Mutating an antibody Fv against a HIT family protein

A glutamate sits on a helix of our target, a HIT family protein, with an arginine one turn along and a lysine a turn beyond that. What should an antibody offer such a mixed surface?

The target sequence: MNCPFCTLPKERIVLSNSFGLVIRDGYPISPGHTLVIPHRHIGSFFELEPDERDSLFLLLEESKRGLDKEFQPDGYNIGINDGPSAGQTVPHLHIHLIPRYKYDQEDPRDGVRWIIPEKAKYWTS

The starting antibody: VH: EVQLQQSGPELVKPGASVKMSCKASGYTFTSNLSNWVKQSHGKSLEWIGRINLFNGKTFYNQKFKGKATLTVDKSSRTAHMELRSLTSADSALYFCVRLSTFDSFAFNYWGQGTTVTVSS VL: DILLTQSPAILSVSPGERVSFSCRASQSVGMELHWYQQRTNGSPRLVIKYISMLMSGIPSRFSGSGSGTDFTLSINSVESEDIADYYCQQNYDDPYTFGGGTKLEIK

Predicted structure:
């Protein structure tokens, strides 16, 4: 199976280092939605070697610096769909860096909980 | 390909002001930040500042506060730079510069430059 | 302000030789060190971003390396079209700064 993240065109790559690369998401949910991806074809965050993990976190930090300058977001959601039951559709690890903006949602509270919408809200007002 | 079109050369007297423009064409989903760079006679490059073309927010190199004013015409997304109280030290080539669409946070697109000559 | 010091000011080499351009930063710039080429009467052109990432359309004879405060642009077999001024630039901290440039000449 051809992995779309193993065969990325050079012009798609925003930055890279020894163990990973950065691209903009092809289907962004916010301005600046970014993916941080290991070079090695592995499916799970928990399969990363220590040097790979450290390298991806450096790319994440550098990506945030660039996004702060370009988009001036008010916050970020950072997440990983790890495994098919968590909604991973490409079996190559990718860390989502999603810029957030004031008023982009009426109620942004506990954004990560909304992965199960029926259980997300625990408040009444 | 993105192209940055800058206004033409300016010959001005000491103490006057000049306003130049920069408009992008041939692109979509580009950075909202327009940057400006001065190239002095003898090749020195200095970053002047940046302006967000959407909301008009500016950031200046401290050296150019009071000298340069960055503005935007939001309807055309045209960036402008005004230099005031001109002296011979302001004679230079001035570039507008933008980031690429989604593949770089480095200065990938440069205008052709606007030459300012302060006669004295 | 982060000072970028480029050396030497002028490189004069024969065609086909390897050349290296040095850029030293006064403090760490992380990965945010970029290289530009400027030919006579032209605008600067980005050739290397983020230390070592070669831009599309730039010949593979160009490469970049370094870390921390010491950075190098290399051309492994110089051609006449490479005659230009070369600048390093950082955008790690405001204000963004450029090196003083290195002029490449071919003998």
């Amino acid at each position: 199976m051809n992995c779309p993240f193993c065969t990325l065109p050079k012009e798609r790559i925003v930055l890279s280092n020894s163990f990973g690369l950065v691209i903009r998401d092809g289907y962004p949910i916010s301005p600046g939605h970014t993916l941080v991806i290991p070079h090695r074809h592995i499916g799970s965050f928990f399969e990363l070697e220590p040097d790979e993990r450290d390298s991806l976190f450096l790319l994440l930090e550098e990506s945030k610096r660039g996004l702060d300058k370009e988009f001036q977001p008010d916050g970020y959601n950072i997440g990983i769909n790890d495994g098919p039951s968590a909604g991973q559709t490409v079996p190559h690890l990718h860390i989502h860096l999603i810029p957030r903006y004031k008023y982009d949602q009426e109620d942004p509270r506990d954004g990560v909980r909304w992965i199960i919408p029926e259980k997300a809200k625990y408040w009444t007002s | 390909e993105v192209q940055l079109q800058q206004s033409g050369p300016e010959l001005v007297k000491p103490g006057a002001s000049v306003k130049m423009s920069c408009k992008a064409s041939g692109y979509t989903f580009t950075s909202n930040l327009s940057n400006w760079v001065k190239q002095s006679h003898g090749k020195s490059l200095e970053w002047i500042g940046r302006i967000n073309l959407f909301n008009g927010k500016t950031f200046y190199n401290q050296k150019f506060k009071g000298k340069a004013t960055l503005t935007v015409d939001k309807s055309s997304r045209t960036a402008h730079m005004e230099l005031r109280s001109l002296t011979s030290a302001d004679s230079a080539l001035y570039f507008c510069v933008r980031l690429s669409t989604f593949d770089s946070f480095a200065f990938n697109y440069w205008g052709q430059g606007t030459t300012v000559t302060v006669s004295s | 302000d982060i000072l970028l010091t480029q050396s030497p000011a002028i490189l004069s080499v024969s065609p086909g030789e390897r050349v290296s351009f040095s850029c030293r930063a006064s403090q760490s710039v992380g990965m945010e060190l970029h290289w530009y080429q400027q030919r006579t009467n032209g605008s600067p052109r980005l050739v290397i971003k983020y230390i070592s990432m070669l831009m599309s359309g730039i010949p593979s004879r160009f490469s970049g390396s370094g870390s921390g405060t010491d950075f190098t642009l290399s051309i492994n077999s110089v051609e006449s079209e490479d005659i230009a001024d070369y600048y390093c630039q950082q955008n790690y901290d405001d204000p963004y700064t450029f090196g003083g440039g290195t002029k490449l000449e071919i003998k």

Every structure and outcome here comes from computation, with nothing measured by experiment. Antibody residues carry H: or L: for the heavy or light chain, target residues have no prefix, and numbering runs sequentially along each chain. Each variant is made from, and compared with, the best design so far, called the reference.

The starting antibody has no reliable pose, so we have no contacts to reason from. What is the expected effect of H:T30Y, L:Y50R and L:S56I? They are expected to diminish binding. The variant cannot be placed reliably either, leaving the result unexplained, and the start remains the reference.

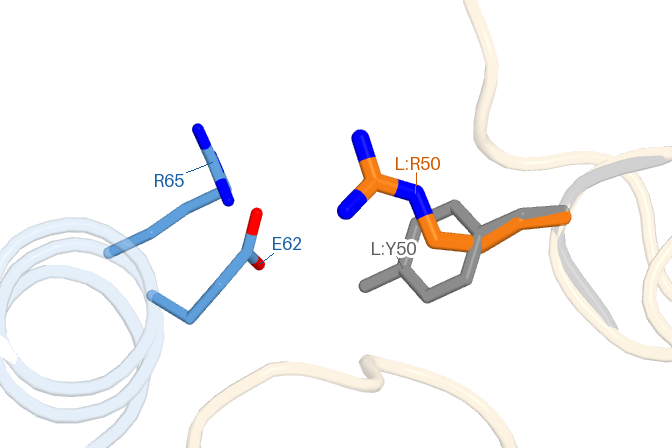
L:Y50R near target E62 and R65, with the old binder laid onto the new pose, the old side chain gray, the new one orange and target residues blue. In every panel, a dashed line is a polar contact in that particular model; the description keeps to bonds found in a majority of the models.

Still without known contacts, take H:N32R in CDR-H1 and H:F105L in CDR-H3. Does this variant retain less affinity than the reference? No, it is predicted to hold more, and both mutations carry forward. A definite pose appears: H:R32 lies against E70 and F71 and makes a backbone hydrogen bond to E70, while H:L105 rests on G66 and K69. Arginine's reach or leucine's smaller bulk may help seat the loops on the helix.

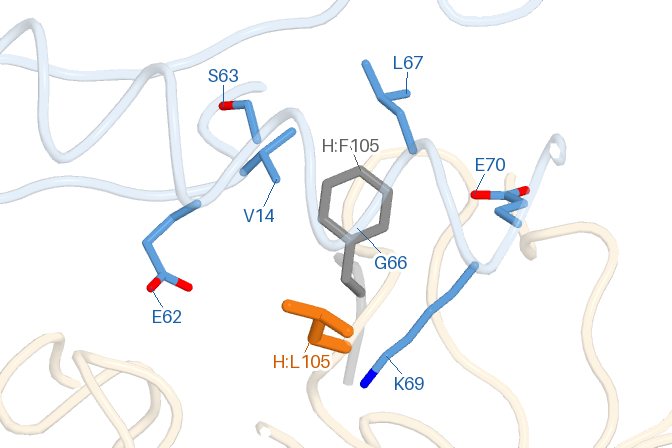
H:F105L among target residues including G66, L67, K69 and E70.

H:F59 grazes Q72, H:S104 hydrogen-bonds to R24 and sits against G66, and L:Y92 lies along R65, bonding to it through its own backbone. Do H:F59L, H:S104F and L:Y92N impair binding? Yes, predicted binding is severely impaired, and the reference stays. The pose becomes uncertain. Phenylalanine cannot make serine's hydrogen bond and probably crowds the helix, though losing either original aromatic ring could also matter.

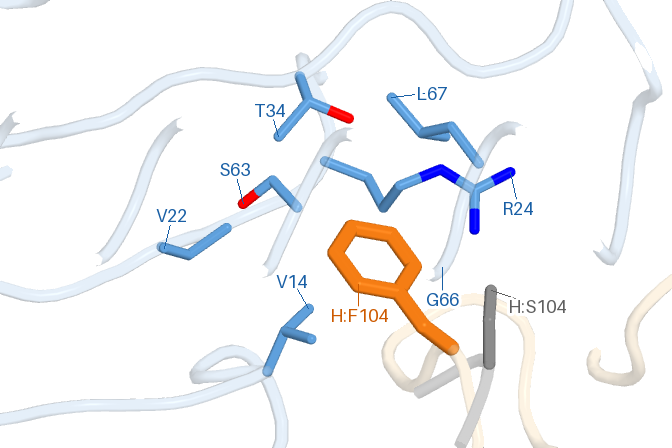
H:S104F among target residues including V14, R24, S63 and G66.

In CDR-L1, L:E32 forms a salt bridge with R65 but also presses against the like-charged E62. L:Y92 still lies along R65. What verdict would you give L:E32D with L:Y92K? Strongly unfavourable: modelled binding drops far, and neither is kept. No dependable pose remains. Plausibly the shorter aspartate cannot reach R65, while lysine repels it.

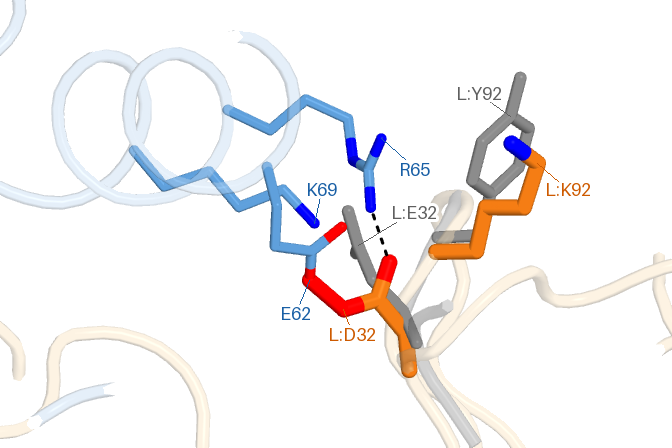
L:E32D and L:Y92K with target E62, R65 and K69.

H:F54 in CDR-H2 makes no lasting contact, while H:F102 in CDR-H3 leans on V14 and R24. What should we expect from H:F54Y and H:F102Y? Essentially no effect on predicted binding, so the reference stands. H:Y54 remains out of steady contact, and H:Y102 meets R12 and R24. At E62, L:Y50 gains a contact and L:M31 loses its own. These exchanges may simply balance.

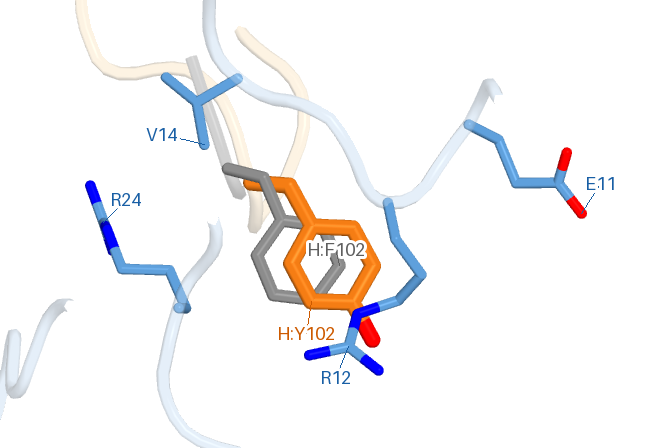
H:F102Y with target E11, R12, V14 and R24.

Now combine H:F102Y, at the ring touching V14 and R24, with L:G30S and L:N91S. L:G30 has no stable partner, and the backbone of L:N91 bonds to K69. Is affinity lower? No, it is computed to be higher, and this becomes the reference. H:Y102 again meets R12 and R24, L:S91 keeps the backbone bond, and L:S30 hydrogen-bonds to E62. Elsewhere, L:M31 reaches N17 and L58, and H:R50 touches K69. Since the previous variant also had the tyrosine, the gain more likely involves the serines, whose effects we cannot separate.

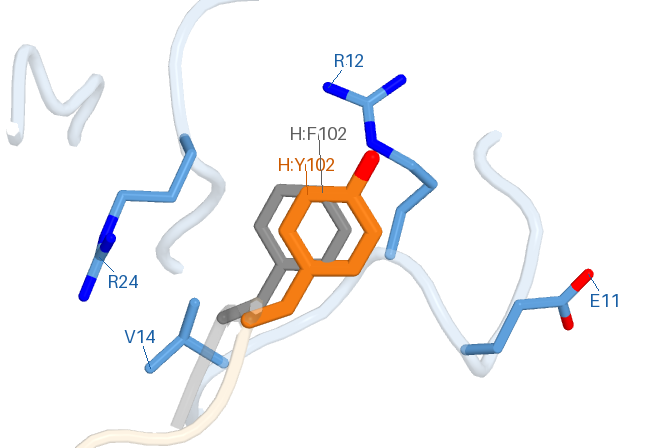
H:F102Y in this variant, beside target E11, R12, V14 and R24.

H:Y102 now rests on R12 and R24, L:E32 faces E62 and R65, and L:S91 bonds to K69. Do H:Y102F, L:E32S and L:S91A impair binding? No, modelled binding is left about intact, and the reference is unchanged. The ring contacts and the K69 backbone bond survive, while L:S32 hydrogen-bonds to E62. H:S104 gains a bond to E70, and L:Y50 touches E62. Relief of repulsion may be offset by losing the salt bridge and the bonds from L:S30 to E62, L:Y92 to R65 and L:Y96 to K69.

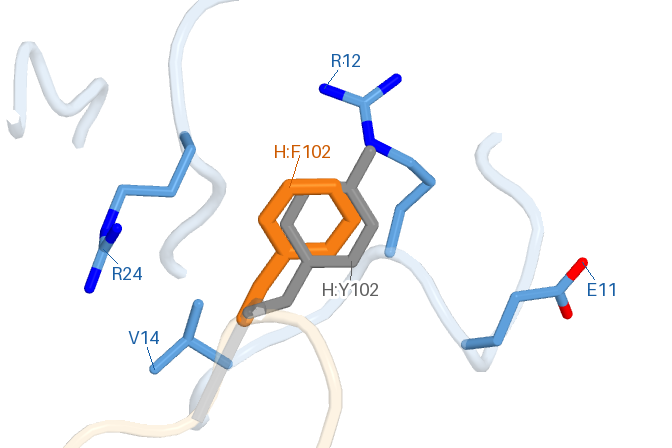
H:Y102F with target E11, R12, V14 and R24.

In the reference, L:S30 bonds to E62, the backbone of L:L54 bonds to K10, and H:Y102 touches R12 and R24. How would you judge H:Y102F, L:S30E and L:L54G? Unfavourable: predicted binding goes down, and the variant is dropped. H:F102 and L:G54 preserve the old contacts, but L:E30 brings negative charge close to E62. L:M31 loses N17, L58 and E62, although L:Y50 gains E62. Repulsion probably displaces CDR-L1.

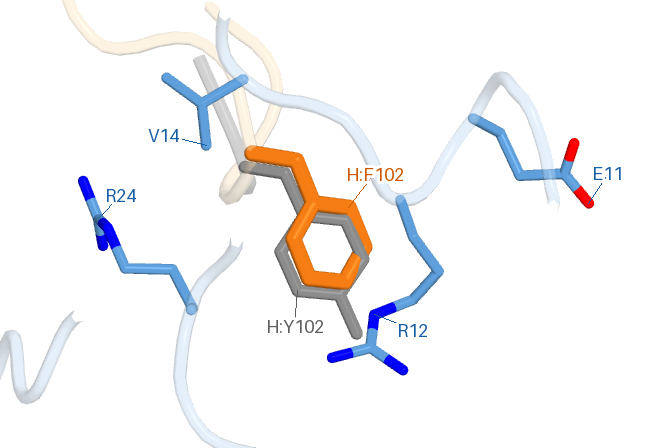
H:Y102F in this variant, near target E11, R12, V14 and R24.

Recall H:R32 on E70 and F71, L:E32 bridging to R65, and L:S91 bonded to K69. What is the expected effect of H:R32K, L:E32D and L:S91R? Binding is expected to weaken, so none is kept. H:K32 touches only F71, and L:D32 loses the salt bridge while staying near E62. L:R91 retains the backbone bond. H:N52 switches its hydrogen bond from E70's backbone to Q72, and H:L105 leaves G66. Preserving a charge is apparently not enough when shape and reach change.

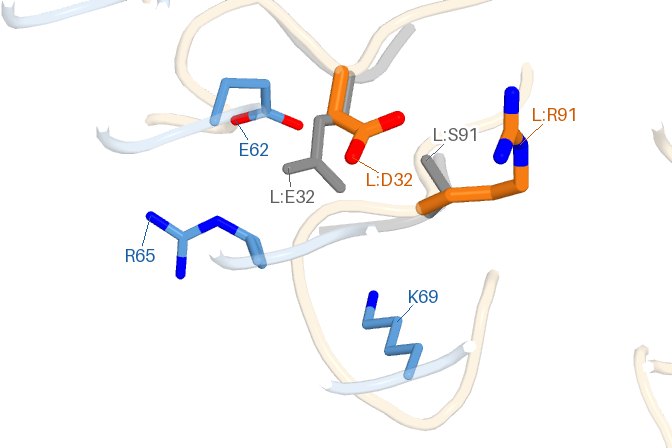
L:E32D and L:S91R with target E62, R65 and K69.

H:R32I and H:Y102D replace the arginine on E70 and F71 and the ring on R12 and R24. Does this variant retain less affinity? Yes, it is predicted to retain far less, and the reference holds. There is no trustworthy pose to inspect. An acid beside arginines sounds attractive, but aspartate may be too small to replace the ring, and branched isoleucine may fit poorly at the helix end.

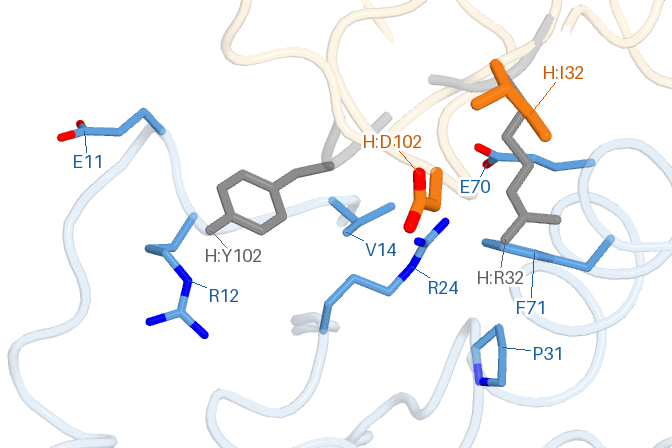
H:Y102D and H:R32I, with the variant laid onto the earlier design's pose, near target R12, R24, E70 and F71.

H:S31 only brushes E70, H:Y102 lies on its arginines, and L:E32 meets E62 and R65. Do H:S31Y, H:Y102F and L:E32V impair binding? Yes, computed binding falls sharply, and they are discarded. H:Y31 finds no steady partner, H:F102 adds E11 to its neighbours, and L:V32 merely touches E62. K69 loses H:R50 and its bond with L:Y96, and L:M31 leaves N17. Phenylalanine was tolerated earlier, so suspicion falls on valine, which offers a charged patch no polar partner, though the bulky H:Y31 may contribute.

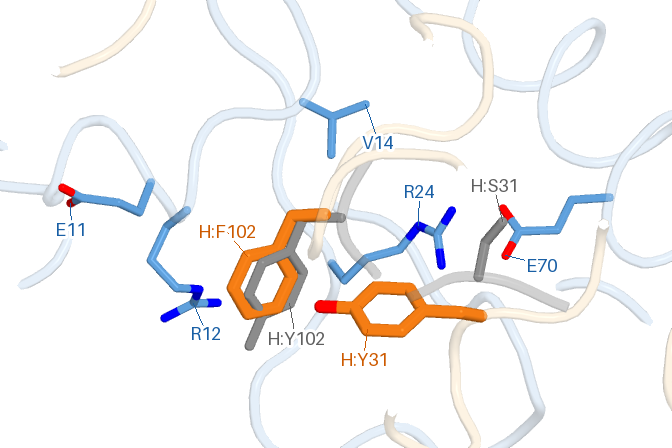
H:Y102F and H:S31Y with target E11, R12, V14, R24 and E70.

L:L54 has its backbone bond to K10, L:Y92 lies along R65 and bonds to it, and L:D93 skims the same arginine. What is your verdict on L:L54I, L:Y92A and L:D93N? Unfavourable: modelled binding declines, and the reference stays. Both backbone bonds disappear. L:I54 scarcely reaches K10, L:A92 only grazes R65 and K69, and L:N93 has no lasting contact. Uncovering R65 is a likely cost, and side-chain changes can evidently disturb backbone bonds too.

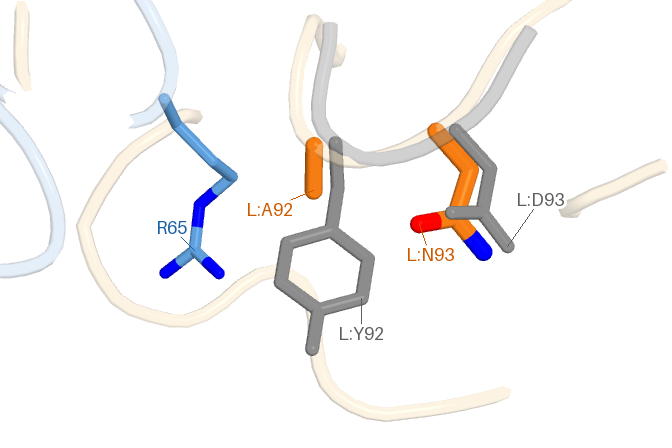
L:Y92A and L:D93N with target R65.

Neither H:F54 nor H:F107 steadily touches the target, while L:E32 still pairs with R65 beside E62. What effect do you expect from H:F54Y, H:F107M and L:E32S? They are expected to enhance binding, and all carry forward. L:S32 hydrogen-bonds to E62, while H:Y54 and H:M107 find no stable partner. H:F59 settles on Q72, H:D103 meets V14, and H:S104 bonds to E70. The hydrogen bonds of L:S30, L:Y92 and L:Y96 are lost as before. Because L:E32S also appeared in a neutral variant, it cannot take sole credit; the heavy-chain mutations may help indirectly.

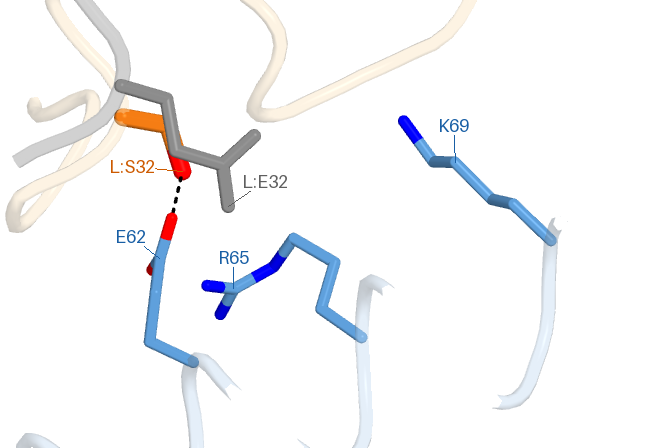
L:E32S with target E62, R65 and K69.

H:L99 and H:S100 lie at the start of CDR-H3, without persistent target contacts. Does the variant with H:L99P and H:S100G hold less affinity? No, it is predicted to hold more, and it becomes the reference. Neither new residue steadily touches the target, but H:S104 gains a hydrogen bond to the backbone of G66. Proline restricts the backbone and glycine permits unusual turns, so together they may position the loop better.

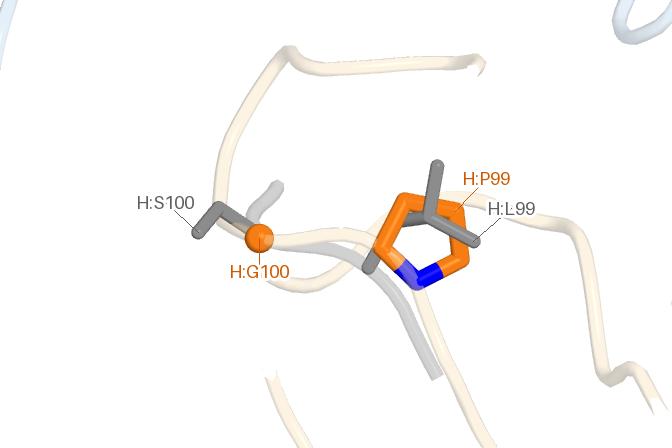
H:L99P and H:S100G, with no target residue close enough to be drawn.

That variant is the best overall, with a confidently modelled interface and predicted binding far better than the start's. It carries H:N32R, H:F54Y, H:L99P, H:S100G, H:F102Y, H:F105L, H:F107M, L:G30S, L:E32S and L:N91S.

Its sequence: VH: EVQLQQSGPELVKPGASVKMSCKASGYTFTSRLSNWVKQSHGKSLEWIGRINLYNGKTFYNQKFKGKATLTVDKSSRTAHMELRSLTSADSALYFCVRPGTYDSLAMNYWGQGTTVTVSS VL: DILLTQSPAILSVSPGERVSFSCRASQSVSMSLHWYQQRTNGSPRLVIKYISMLMSGIPSRFSGSGSGTDFTLSINSVESEDIADYYCQQSYDDPYTFGGGTKLEIK

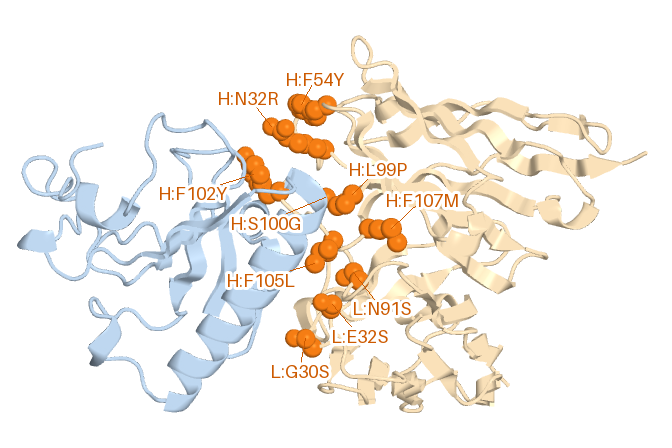
The whole final complex, with the target pale blue, the binder pale orange and side chains that differ from the start as orange spheres.

So what does this target want? Remembering that the mutations came in groups, the predictions favour arginine at H:32 against E70 and F71, leucine at H:105 over G66 and K69, and an aromatic ring at H:102 on R24. At H:104 they favour a small hydroxyl side chain bonding to R24, E70 and G66, apparently supported by proline and glycine earlier in the loop.

On the light chain, they favour small, neutral, polar residues at L:30 and L:32, with L:S32 bonding to both E62 and R65 in the final model, and tyrosine at L:92 against R65. K69 is held by the backbone of L:S91, the ring of L:Y96 and a salt bridge from L:D94. L:M31 covers L15, L58 and L59, while L:M53 covers I13, V14 and L15, though neither methionine is varied.

The predictions disfavour variants that add an acid beside E62, put aspartate or valine at L:32, bring bulk to H:104, replace H:R32, or remove the rings at H:102 and L:92.